The target is a DUF4085 family protein from Pseudomonadota. Its binding site spans helices, strands and loops, and mixes aromatic side chains with acidic ones.

Target sequence: MKYFTSEWWGSGCEGADGVFEKYQRYIDSVKDRLPKAALDFNANHTLHDSEVKLIVNDFQKREARLTFHGWDTAFEKKTCYRLTFSNVVLFEQCYPQADYFDTELGDLGYWEWEVVPEGIELRMLFVSSATFRLVFNDFSFKHEALQA

Starting minibinder, 74 residues: MSAEELPRRYREPFEKAARRAIYRAHRQGVPAGDIVTARVEAEGEVYVVELPLEEFARMYREARREIREARREQ

Predicted complex (target, then binder):
């Protein structure tokens, strides 16, 4: 994580206005190089307080698919998000030693997009301090309401 | 009410409710001194917590630390 670090989140989000502003300035500087679906997702949806339910690696298609059970932006309706990453170069999953995460991954807190030489990078931070990192060339998503 | 005053059974539900309230407030650009409200529900009981955003952040940090310490003693 580069903007929304585990240390920052664990500190109670000290200086959050500066962190969000710095991240948003970066995104604005690279928005023409991000997939339209990534911009759409960030504008209209959230992964905050979501659980990872499924990870599928399709090696023949060089595709990764992640299913999250989370919430709409108002945190009123449970929502399923199915994210698809195309032409995957890297999928790294880092699990901490069992300080907080001795039994579970925990909810997703924050995620960051970055344009890199190899394509696009997405980093995810979980409340357990676990991190996921994907590098890929395209992104799409679907969403649907979860039954109560 | 402060985190130190919450019953221990509410500490984990509070941590979850607080991080959500903090996330939403920061996404919306709420000033650190503005009042933020969260509902904390545990075992059929409901606490309503209303605090300045910066105080929510402080209480969140304390609750997270205490939850980690309690789990390590198990």
């Amino acid at each position: 994580m580069k903007y929304f670090t585990s240390e920052w989140w664990g500190s109670g989000c000290e200086g959050a206005d500066g962190v969000f502003e710095k991240y948003q300035r970066y995104i604005d500087s690279v928005k023409d190089r991000l997939p339209k679906a990534a911009l759409d997702f960030n504008a209209n949806h959230t992964l905050h307080d979501s659980e990872v339910k499924l990870i599928v690696n399709d090696f023949q298609k060089r595709e990764a698919r992640l299913t999250f059970h989370g919430w709409d932006t108002a945190f009123e309706k449970k929502t399923c998000y199915r994210l698809t990453f195309s032409n995957v170069v890297l999928f790294e999953q880092c699990y901490p030693q069992a300080d907080y995460f001795d039994t579970e991954l925990g909810d997703l807190g924050y995620w960051e997009w970055e344009v890199v030489p190899e394509g696009i990078e997405l980093r995810m931070l979980f409340v357990s301090s676990a991190t996921f990192r994907l590098v890929f060339n395209d992104f799409s998503f679907k969403h649907e309401a979860l039954q109560a | 009410m402060s985190a130190e005053e919450l019953p221990r059974r509410y500490r984990e539900p509070f941590e979850k409710a607080a991080r959500r309230a903090i996330y939403r407030a920061h996404r919306q650009g709420v000033p650190a001194g503005d009042i933020v409200t969260a509902r904390v529900e545990a075992e059929g009981e409901v606490y309503v917590v209303e605090l300045p955003l910066e105080e929510f952040a402080r209480m969140y940090r304390e609750a997270r630390r205490e939850i980690r310490e309690a789990r390590r003693e198990q």

All structures and binding effects described here are predicted by computation, and none has been measured.

Helix 2 of the starting binder pairs K16, R19 and R20 with the acidic patch formed by target D49 and D107, and sets Y23 and H26 against aromatic surfaces. Helix 3 covers target W9, S11 and G12. Each candidate is made from the template, the best design so far, and its swaps carry forward only if it scores above that template.

Swapping R to A at position 71 scores below the template. This helix 3 arginine only grazes target D102, yet the alanine variant cannot be placed reliably. So light a contact does not readily explain the loss.

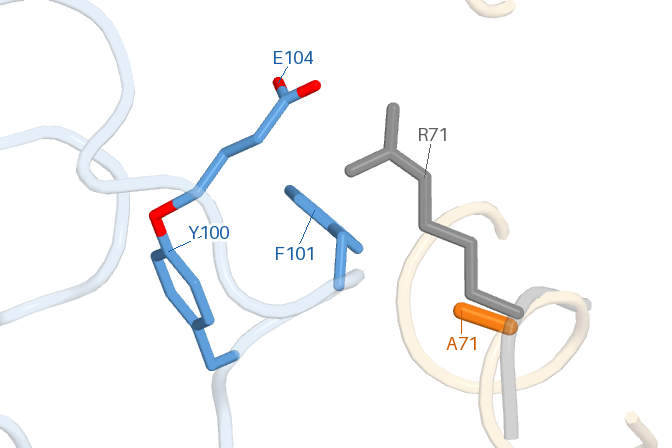
R to A at position 71, with the old side chain gray, the new one orange, and target Y100, F101 and E104 blue. Each close-up shows one of several predicted models, with close polar atoms joined by dashes; some don't hold up in repeat predictions, and the text doesn't count them.

With Y to W at position 23, the candidate falls below the template. The tyrosine hydrogen-bonds to target T46 and rests against H48, F75 and Y110. Tryptophan yields no dependable complex, possibly because it is bulkier and lacks the hydroxyl.

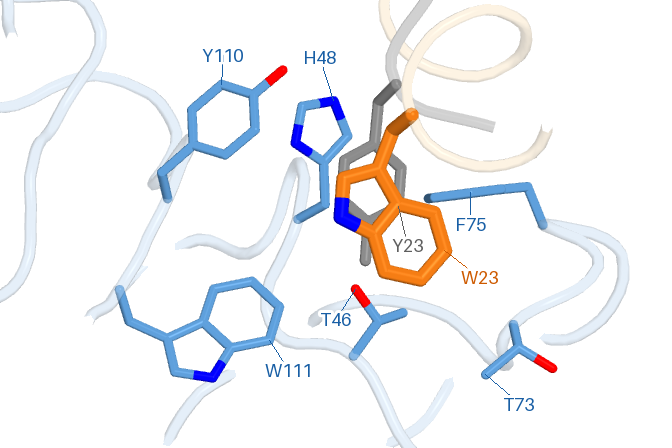
Y to W at position 23, among target T46, H48, F75 and Y110.

E to L at position 15, in helix 2, scores level with the template and is not kept. A glancing contact with target V127 disappears. Binder R19 trades its salt bridges to target D49 and D107 for a backbone hydrogen bond with H48, and binder R64 loses its bond to the target V127 backbone.

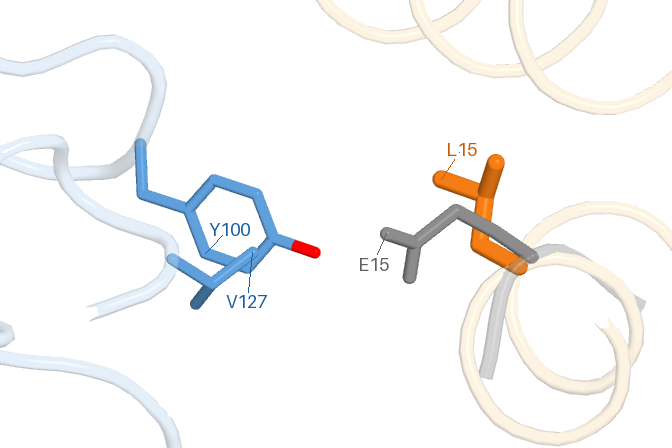
E to L at position 15, near target Y100 and V127.

Two helix 3 swaps, A to Y at position 57 and Y to I at position 60, together score below the template. Both original residues lie against target G12, and binder Y60 also packs against and hydrogen-bonds to target W9. The new binding mode is uncertain, and either crowding at 57 or loss of the ring at 60 could be responsible.

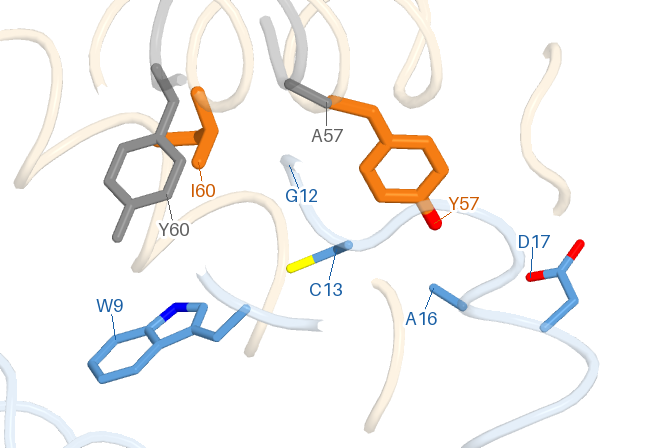
A to Y at position 57 and Y to I at position 60, with target W9, G12 and C13.

R to N at position 20 puts the candidate below the template. The arginine forms a salt bridge with target D49 and leans on F75. Asparagine, short and neutral, probably cannot fill both roles, and no clear placement emerges.

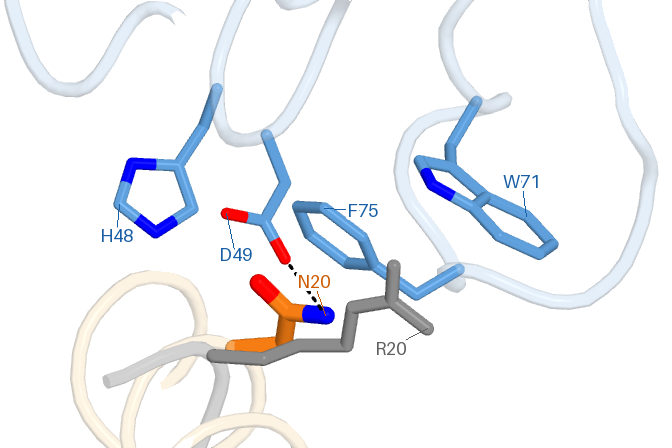
R to N at position 20, beside target H48, D49, W71 and F75.

Combining R to Q at position 20 with R to M at position 72 scores below the template and leaves the docking uncertain. Glutamine is longer than asparagine but still offers target D49 no charge. Binder R72, in helix 3, only brushes target D99, though its share of the loss cannot be separated.

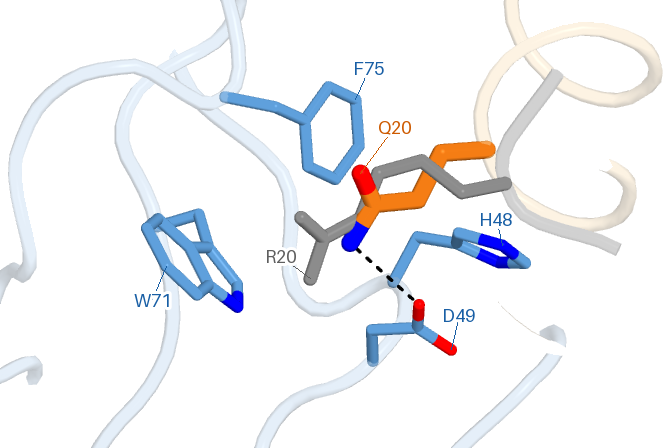
R to Q at position 20, beside target H48, D49, W71 and F75.

The candidate with R to I at position 19 and R to K at position 27 lands far below the template. Binder R19 lies against target W9 and pairs with D49 and D107, while binder R27 hydrogen-bonds to the backbone of target N42. No reliable complex results. Removing a charge from the acidic patch is a plausible cause, but neither swap is tested alone.

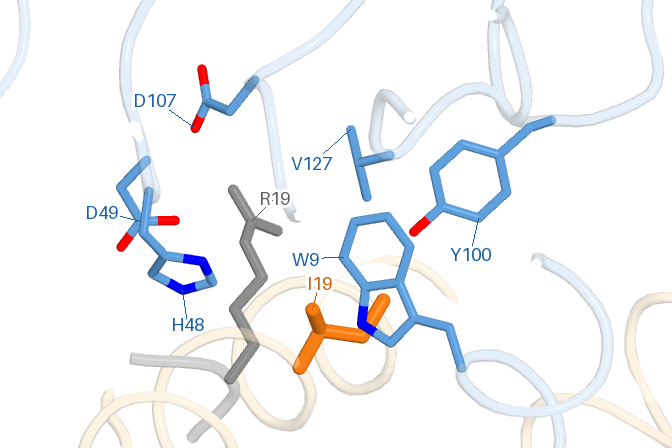
R to I at position 19, with target W9, D49, D107 and V127.

P to L at position 7 scores above the template and is carried forward. Neither residue has a lasting contact with the target, although binder R71 gains a salt bridge with target E104. Leucine generally suits a helix better than proline, so the benefit may come indirectly through helix 1.

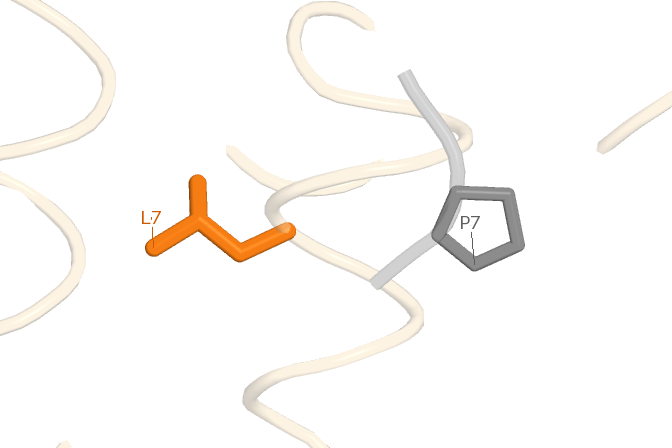
P to L at position 7, with the old binder overlaid on the new pose and no target residue near enough to draw.

Together, R to Y at position 20 and Y to T at position 23 score far below the template, which now carries L7. In that template, R20 touches target W71 as well as D49 and F75, and binder Y23 sits among target T46, H48, F75 and Y110. The candidate has no trustworthy placement, perhaps because it gives up both the charge at 20 and the ring at 23.

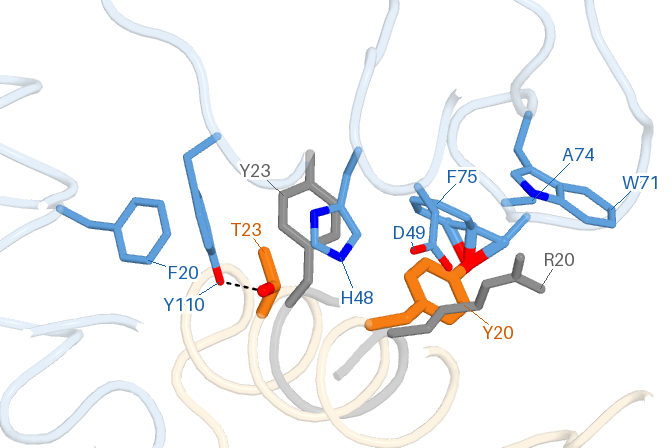
R to Y at position 20 and Y to T at position 23, with target H48, D49, F75 and Y110.

E to D at position 15 plus R to E at position 20 drops the score far below the template. Binder E15 merely skims target V127, whereas the swap at 20 puts a negative charge where arginine pairs with target D49. Repulsion is a reasonable inference, though the swaps are not separated and the new geometry is unresolved.

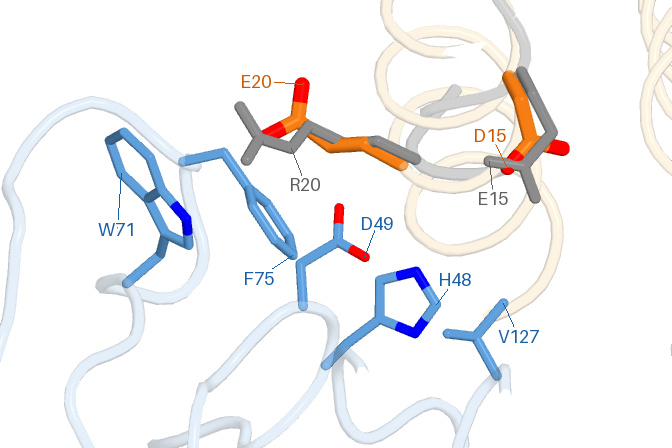
E to D at position 15 and R to E at position 20, with target D49, F75 and V127.

Pairing R to I at position 20 with R to H at position 61 gives a score below the template. Isoleucine touches target D49 and F75 but cannot form the salt bridge. The histidine, in helix 3, meets target G10 and gives up the arginine's hydrogen bond to the S11 backbone. Binder R19 gains contacts, but binder Y23 loses its bond to target T46, and packing against target G12 and C13 thins.

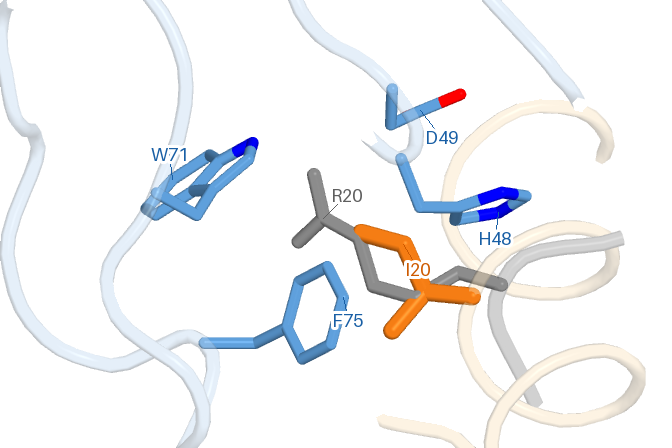
R to I at position 20, beside target H48, D49, W71 and F75.

Y to F at position 23, made with Q to N at position 74, comes in below the template. Phenylalanine keeps the packing against target H48, F75 and Y110 and adds W111, but has no hydroxyl for T46. Neither residue at the binder's terminal position 74 engages the target, which suggests, without proving, that the hydrogen bond matters.

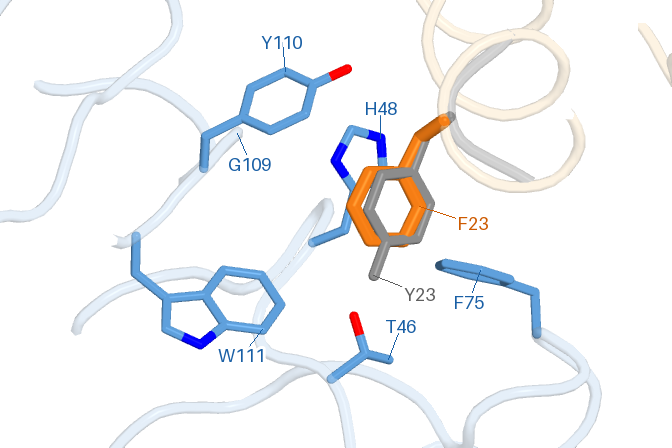
Y to F at position 23, among target T46, H48, F75, Y110 and W111.

I to M at position 22 lifts the score above the template, and this candidate replaces it. Isoleucine meets target C13, while methionine covers both G12 and C13. A flexible, unbranched chain may follow this loop more closely. The gain comes despite losses elsewhere, including the salt bridge from binder R71 to target E104.

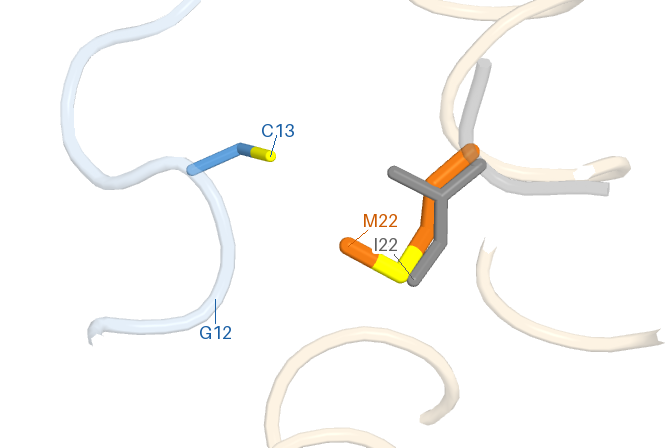
I to M at position 22, with target G12 and C13.

Swapping D to E at position 34 leaves the score about the same, so the template stands. This loop position keeps its charge and makes no persistent target contact with either side chain.

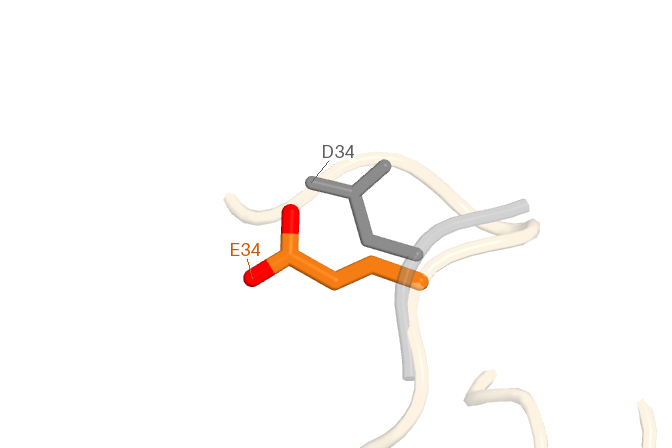
D to E at position 34, with no target residue near enough to draw.

H to V at position 26 scores far below the template. The histidine ring nestles against target C13, A16 and F20. Valine is smaller and less favorable in a helix, and either property might explain why the candidate cannot be docked with confidence.

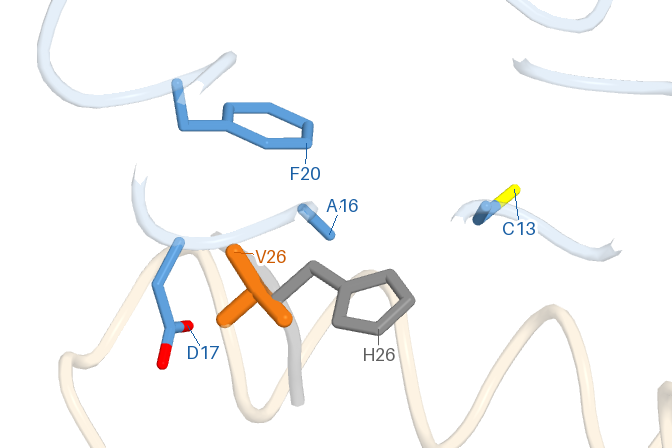
H to V at position 26, with target C13, A16, D17 and F20.

A to V at position 18 and R to L at position 27 jointly score above the template, and both helix 2 swaps are kept. Position 18 has no stable target contact before or after. At 27, a hydrogen bond to the target N42 backbone gives way to packing against F20, a natural partner for leucine, although neither swap can be credited alone. Binder R19 gains target V127 but loses its salt bridge to D49, binder M22 leaves target C13, and binder Y60 no longer packs against target W9.

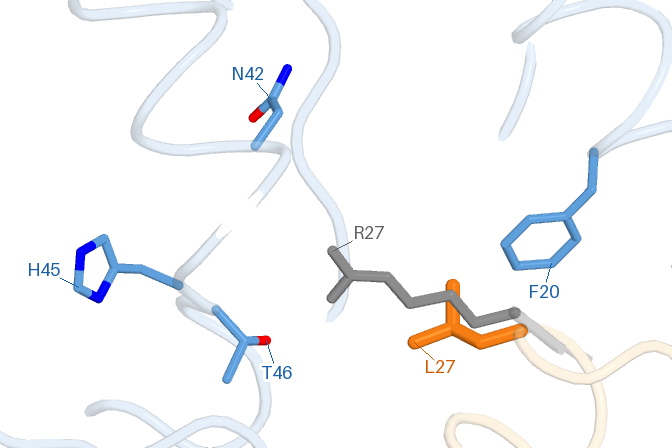
R to L at position 27, with target F20, N42, H45 and T46.

The best design overall carries P to L at position 7, A to V at position 18, I to M at position 22 and R to L at position 27. It scores far above the starting design, and its interface is predicted with confidence.

Final sequence: MSAEELLRRYREPFEKAVRRAMYRAHLQGVPAGDIVTARVEAEGEVYVVELPLEEFARMYREARREIREARREQ

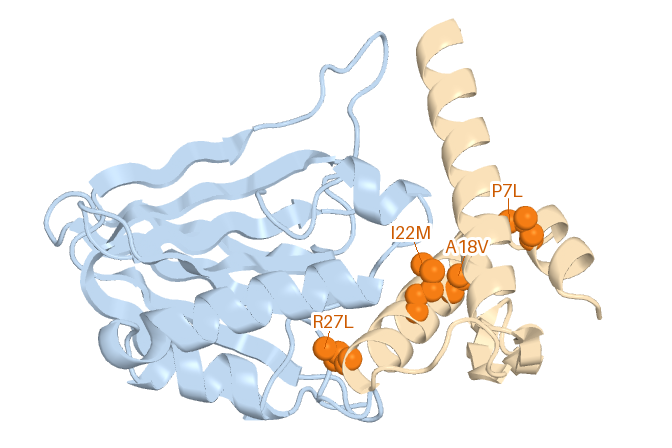
The final complex, with the target pale blue, the binder pale orange, and side chains that differ from the start as orange spheres.

For this target, the predictions favor a helix that offers positive charge to the acidic patch and rings or nonpolar chains to the surfaces beside it. Binder K16 pairs with target D107, binder R20 spans target D49 and F75, and binder R19 lies on target W9 and V127. Tyrosine is preferred at 23, where it reaches T46 while packing among the target's rings, and histidine is preferred to valine at 26. Methionine suits position 22 beside target G12. Leucine at 27, against target F20, is favored in combination with valine at 18, and leucine outscores proline at 7, away from the interface. Helix 3 adds hydrogen bonds from R61 and R64 to the target backbone.

The predictions argue against replacing binder R20, since every candidate that does so scores below its template. They also disfavor enlarging Y23, shrinking H26 to valine and trimming R71 to alanine. On the less direct evidence of paired swaps, they discourage removing the hydroxyl at 23, losing the arginine at 19 or 61, and placing tyrosine at 57 with isoleucine at 60.